Student: What are we starting from? I have two sequences.

The target, a type II toxin-antitoxin system PemK/MazF family toxin from Methanomicrobiales: MTEEERKNMSSYKKRDVVLAPFSFYPGDTAKVRPAIVLSEESGDLLLVPCSRRLPDSPSAITIDLDDFEEGGLELFEESVVLVAHLTKMPRRKIISKKGRLSKEAFGKIVQRG

The starting minibinder, 63 residues long: QRLSEIFTLEEVREMLEIMDILNSIMVGIPGFGASNRGWRIYQRWQDVSEALEEALAELEAQQ

The predicted pose of the binder on its target:
């Protein structure tokens, strides 16, 4: 089974945390980031990327390893959820699933976002 | 110590071009991101790339 066939067979669900490429500004090279699956529709995923560059704002939504109910890379560092960069992305662009957020952590994101 | 205090604007621009090439190579490797080691290496690349981007912004603001 090829990597492409495996990705096409994968079912991503709400609260999954995946690796996917994002480009935030014109001219930027796409960077791979952890991203939270908000919804799935007809083979497209609605994603919110994360960044380890934490802002000074105390109101920022952050996640860390304690927010995962399954998986989560051991090296996952506390990250800001970049709700302003909501991205619709075809499933084939997802690199891999790395875990899934708890319902509580996910709820914080969708209530603010 | 800030990278903008160590490197010139031209040097930072050249390093960022190299970082873009490295990104393209890494993300093109079959199985990219699947292993913890591969992901750790990529995170270190991100740290360096972001520091250079900050230095670029600072140096460009001085012109």
């Amino acid at each position: 089974m090829t990597e492409e066939e495996r990705k096409n067979m994968s079912s991503y669900k709400k609260r999954d945390v995946v690796l996917a490429p994002f480009s935030f500004y014109p001219g930027d090279t796409a960077k791979v980031r952890p991203a939270i699956v908000l919804s799935e529709e007809s083979g497209d995923l609605l994603l919110v990327p994360c960044s380890r560059r934490l802002p000074d704002s105390p109101s920022a939504i952050t996640i860390d390893l304690d927010d995962f109910e399954e998986g989560g890379l051991e090296l996952f560092e506390e990250s800001v959820v970049l709700v302003a960069h909501l991205t619709k992305m075809p499933r084939r662009k997802i690199i891999s699933k790395k875990g899934r957020l708890s319902k509580e952590a996910f709820g914080k994101i969708v209530q603010r976002g | 110590q800030r990278l903008s205090e160590i490197f010139t604007l031209e040097e930072v621009r050249e390093m960022l071009e190299i970082m873009d090439i490295l990104n393209s190579i890494m993300v093109g490797i079959p199985g990219f991101g699947a292993s913890n080691r591969g992901w750790r290496i990529y995170q270190r690349w991100q740290d360096v790339s972001e520091a250079l981007e900050e230095a670029l912004a600072e140096l460009e603001a001085q012109q």

Tutor: Every structure and binding outcome here is computed from models of the complex, not measured. The binder leans mainly on its second helix. Its W39 rests against target L19, V32 and P34, while Y42 and Q46 hydrogen-bond to the backbone of target V32. Binder D47 and E53 form salt bridges with target R52 and K31, respectively. The first helix and connecting loop add hydrogen bonds to target A30 and K98.

Student: What do binder substitutions G28E and N36D do? G28, in helix 1, has no stable contact, and N36, in helix 2, grazes target L75.

Tutor: The design scores about level with the start, which stays. D36 pairs with target K98 but sits near the like-charged E74, so the effects may cancel. Binder W39 also gains a hydrogen bond while N23 loses one.

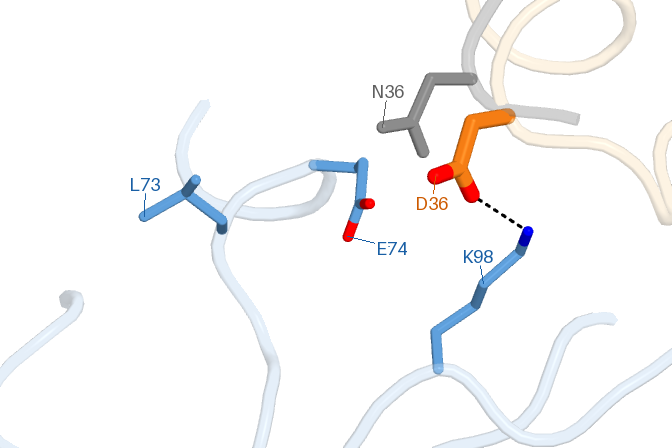
N36D near target L73, E74 and K98, with the old side chain gray, the new one orange and target residues blue. In every panel, a dashed line is a polar contact in that particular model; some don't hold up in repeat predictions, and the text doesn't count them.

Student: How about W39I with Y42S? Both original rings lie against target V32.

Tutor: That is expected to hurt badly. The binder has no reliable placement, plausibly because smaller side chains cannot cover that hydrophobic patch.

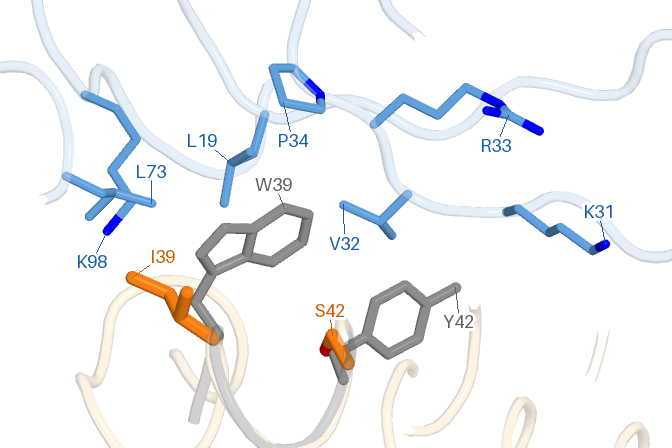
W39I and Y42S, overlaid on the earlier pose, near target L19, V32 and P34.

Student: And N23Q with W45D? N23, in helix 1, bonds to the backbone of target A30, and W45, in helix 2, rests on target K31.

Tutor: It scores below the start. Its position on the target is uncertain, and either substitution could be responsible.

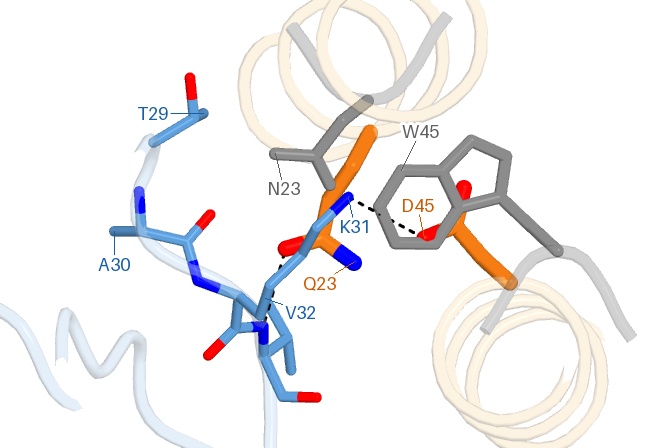
N23Q and W45D beside target T29, A30, K31 and V32.

Student: T8S and R44I change a loop residue and a helix 2 residue, neither in steady contact with the target. What happens?

Tutor: The design scores far below the start, with no dependable pose. The contacts don't explain why.

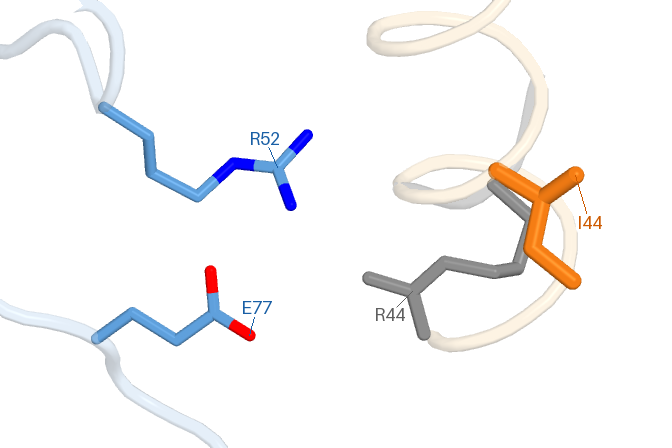
R44I, overlaid on the earlier pose, near target R52 and E77.

Student: What about G33I with Q46M? G33, in the loop, skims target L19, I95, S96 and K98, and Q46 bonds to the backbone of target V32.

Tutor: Together they are expected to help greatly, making this the best design so far and the base for what follows. I33 packs against target V32, M46 lies along target K31, and binder E50 gains a salt bridge to target R33. Burying more nonpolar surface probably outweighs the lost hydrogen bond.

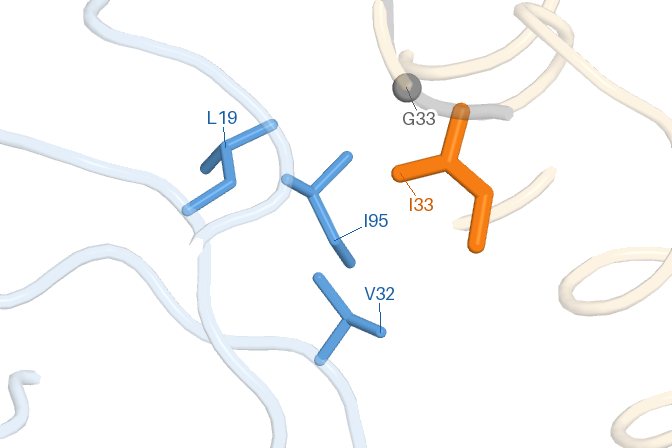
G33I near target L19, V32 and I95.

Student: Suppose we add N23I and R40F? N23 bonds to target A30, while R40, in helix 2, has no lasting contact.

Tutor: That scores below the best design so far. Neither new residue engages the target, and contacts with target T29, K31 and R33 disappear. Isoleucine's side chain cannot hydrogen-bond, which may contribute.

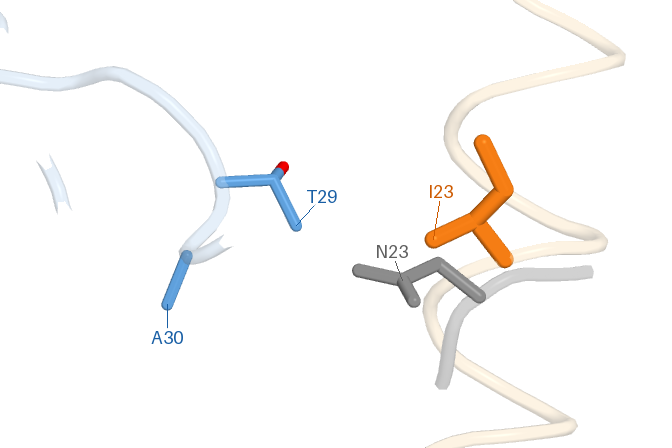
N23I beside target T29 and A30.

Student: And Y42V with Q43E? Y42 packs and hydrogen-bonds at target V32, and its neighbor Q43 has a backbone hydrogen bond with target R52.

Tutor: The pair is expected to hurt severely, and no trustworthy pose emerges. Losing the tyrosine is again a suspect, though Q43E may share the blame.

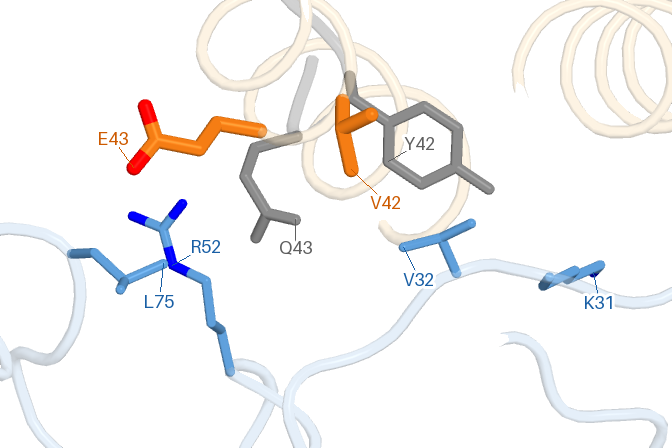
Y42V and Q43E near target V32, R52 and L75.

Student: What of A34W with Q43D? A34, in the loop, bonds through its backbone to target K98, as Q43 does to target R52.

Tutor: It scores below the best design so far. Both bonds survive, W34 reaches target K7 and S96, and D43 adds a salt bridge to R52. Those gains leave the drop unexplained.

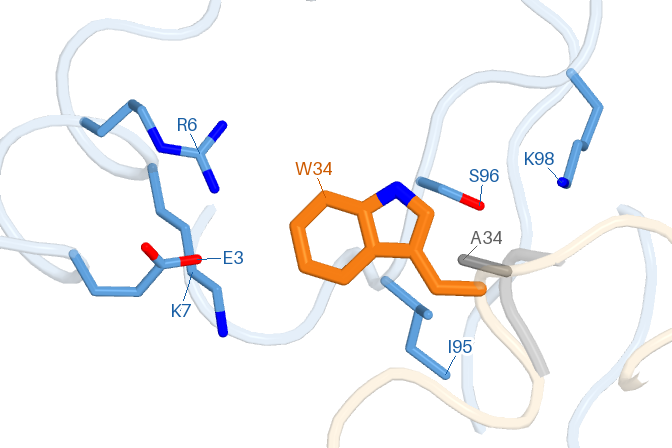
A34W near target K7, S96 and K98.

Student: How do S35T and D47G fare? S35, in the loop, brushes target K98, and D47 pairs with target R52.

Tutor: They are expected to make little difference, so neither is kept. T35 still only brushes K98, and G47 gives up the salt bridge. New contacts from binder N36 to target K98 and binder W39 to target L75 may compensate.

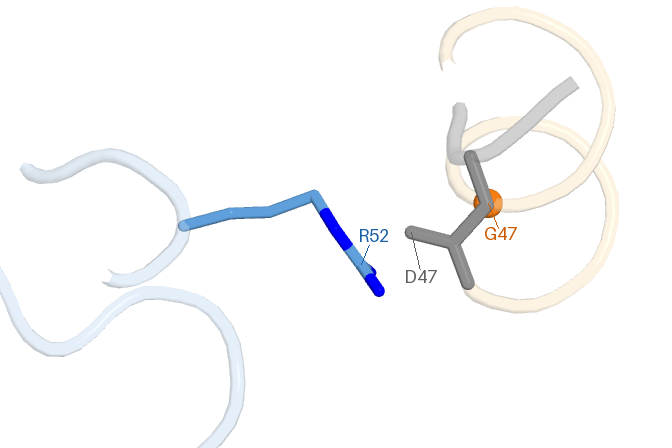
D47G beside target R52.

Student: And A34M with S35Y, both at loop positions next to target K98?

Tutor: This combination is expected to hurt. M34 keeps the backbone bond and meets target I95 and S96, while Y35 finds no stable partner. Perhaps this stretch of loop accommodates bulk poorly.

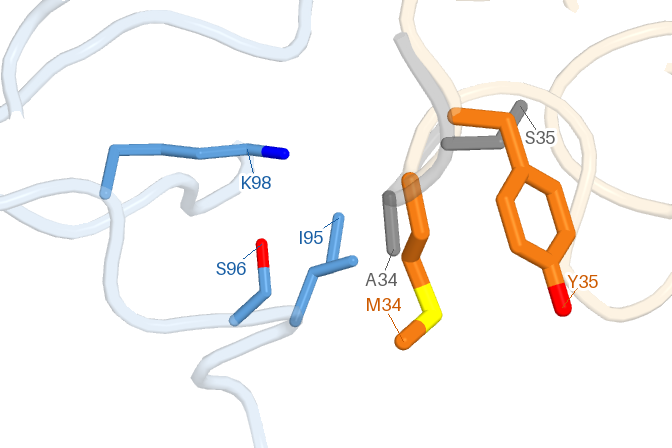
A34M and S35Y near target I95, S96 and K98.

Student: What about A34V with S49Q? A34 has that bond to K98, and S49, in helix 2, lightly touches target K31.

Tutor: The design scores far below the best so far. V34 keeps the bond and meets target S96, and Q49 remains marginal, but binder N23 and W45 lose their holds on target A30 and K31. All three larger residues at 34 accompany a decline, suggesting alanine fits better, although none appears alone.

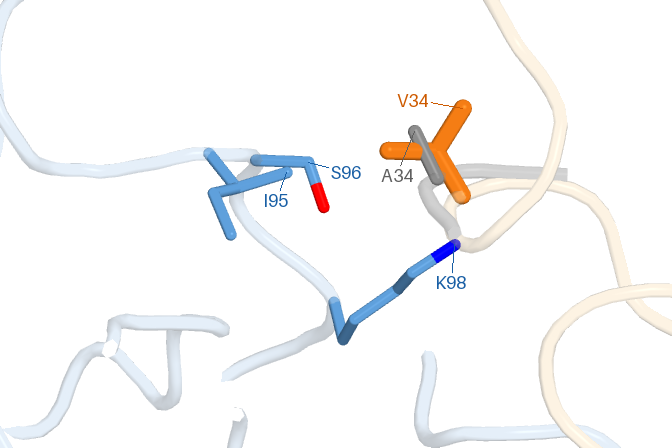
A34V near target I95, S96 and K98.

Student: And V27M with W45Y? V27, in helix 1, just reaches target V32, and W45 rests on target K31.

Tutor: This scores above the best design so far, so both carry forward. M27 settles against target A30 and V32, while Y45 hardly touches K31. Methionine's longer reach likely extends the hydrophobic contact, though its effect isn't isolated.

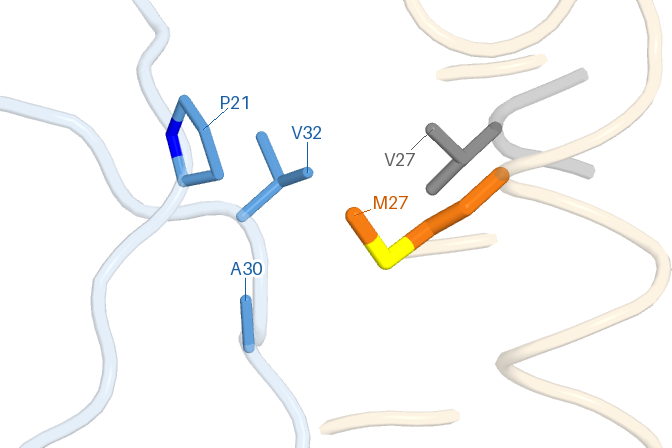
V27M near target P21, A30 and V32.

Student: What do D47N and A51D do in helix 2? D47 has its salt bridge to target R52, and A51 has no steady partner.

Tutor: They are expected to help, and both are kept. N47 packs against target R52 and hydrogen-bonds to it and to target E77, while D51 forms salt bridges with target R52 and R53. A neutral amide may suit a spot between opposite charges, with the acid better placed where it reaches both arginines.

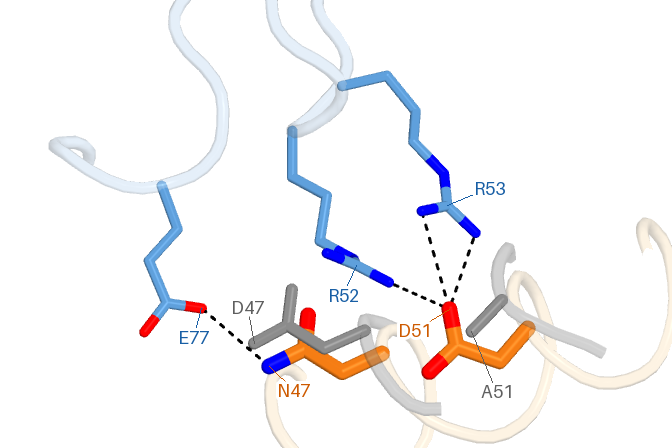
D47N and A51D beside target R52, R53 and E77.

Student: How about E50P with E53N? E50 pairs with target R33 and R52 and has a backbone bond with target R53. Binder E53 pairs with target K31.

Tutor: That scores far below the best design so far. Neither replacement holds the target, and binder Q43, N47 and S49 also lose contacts. Removing acids from a basic surface is probably costly, and proline may distort the helix too.

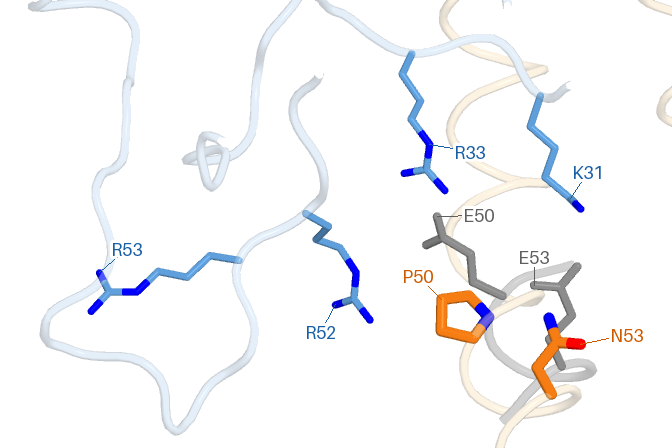
E50P and E53N near target K31, R33, R52 and R53.

Student: And I33Y with R44M? I33 sits against target V32, while R44 has no consistent contact.

Tutor: They are expected to hurt. Y33 spreads across target L19, V32 and I95 and bonds through its backbone to K98, while M44 stays unengaged. Despite other gains, binder W39 loses target P34 and binder D51 loses target R53, so the ring may shift the binder.

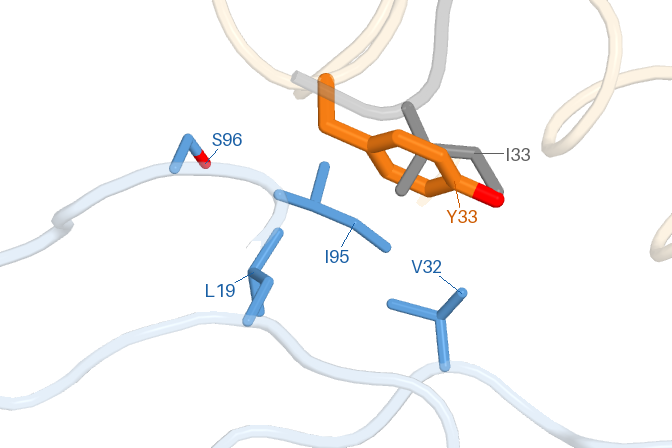
I33Y near target L19, V32, I95 and S96.

Student: What if I33Y comes with N47Y instead, replacing the amide that bonds to target R52 and E77?

Tutor: It also scores below the best design so far. Y33 makes the same contacts, and Y47 lies against target R52, L75 and F76 but lacks the bond to E77. Binder W39 again leaves target P34, consistent with crowding by Y33.

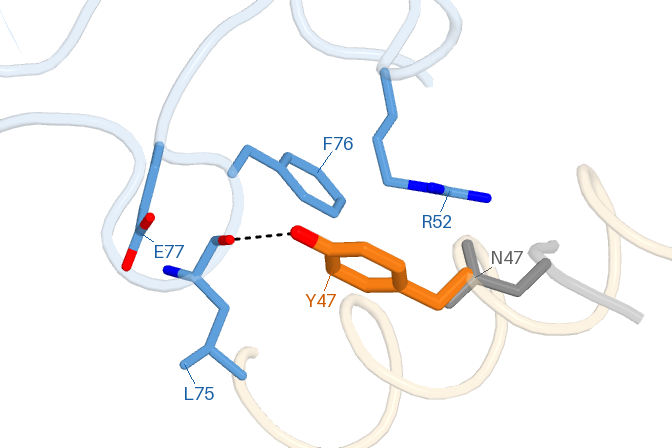
N47Y near target R52, L75, F76 and E77.

Student: What about M27A with M46V? M27 covers target A30 and V32, and M46 lies along target K31.

Tutor: The pair is expected to hurt. V46 still meets K31, but A27 makes no steady contact, and binder S49 loses its hydrogen bond to K31. That fits the idea that position 27 needs reach.

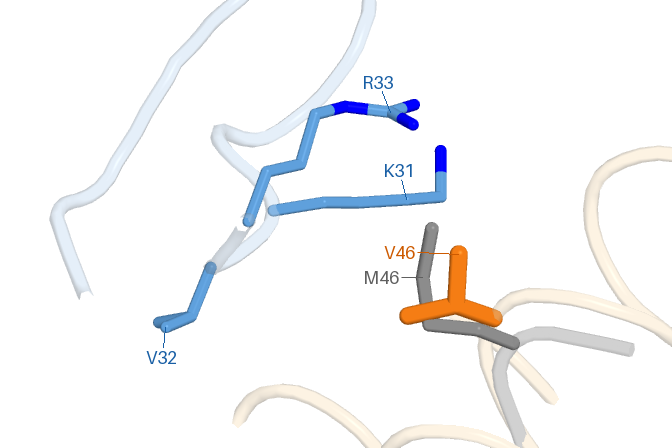
M46V beside target K31, V32 and R33.

Student: And Y42M with E54D? Y42 holds target V32, and E54, in helix 2, pairs with target R53.

Tutor: It scores far below the best design so far and cannot be placed reliably. The shorter acid may matter, but serine, valine and methionine at 42 all accompany steep losses, pointing to a need for tyrosine's ring and hydroxyl.

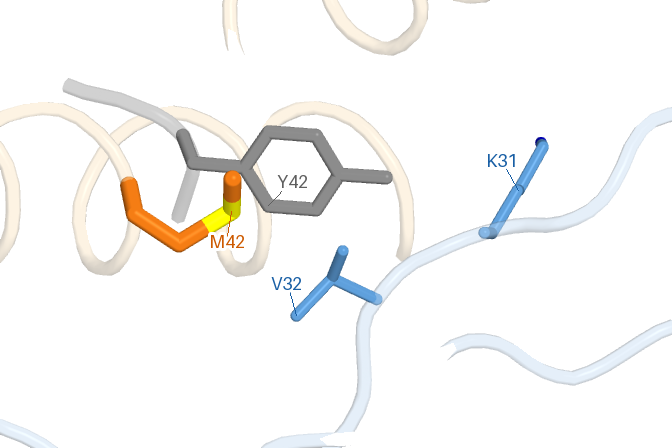
Y42M beside target K31 and V32.

Student: Which design ranks highest overall?

Tutor: The one carrying V27M, G33I, W45Y, Q46M, D47N and A51D. It scores far above the start, and its interface is predicted with confidence.

Its sequence: QRLSEIFTLEEVREMLEIMDILNSIMMGIPGFIASNRGWRIYQRYMNVSEDLEEALAELEAQQ

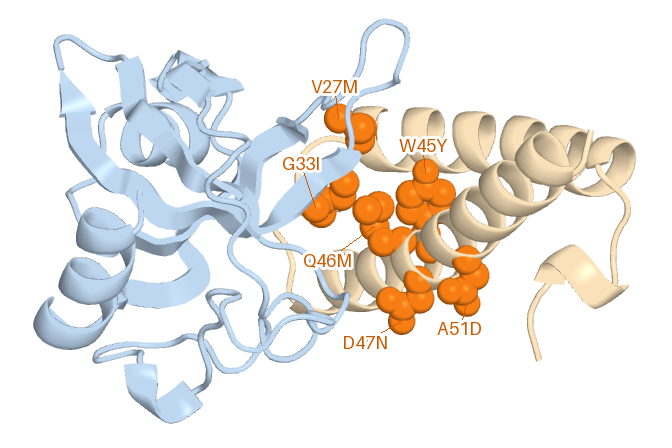
The whole final complex, with the target pale blue, the binder pale orange and side chains that differ from the start as orange spheres.

Student: So what does this target want from a binder?

Tutor: The predictions favor hydrophobic cover around target V32. Binder W39 lies over target L19, P34 and L75, Y42 packs and hydrogen-bonds at V32, and nonpolar M27, I33 and M46 extend the patch. They also favor acids at binder 50, 51, 53 and 54, facing target K31, R33, R52 and R53, and hydrogen-bonding amides at binder 23, 43 and 47.

They disfavor shrinking the binder's aromatics at 39 and 42, enlarging A34, putting tyrosine at 33, and trading the acids at 50 and 53 for proline and asparagine. Because the substitutions come in pairs, each single-position preference is an inference. Extra contacts alone don't ensure better predicted binding, so check what each addition displaces.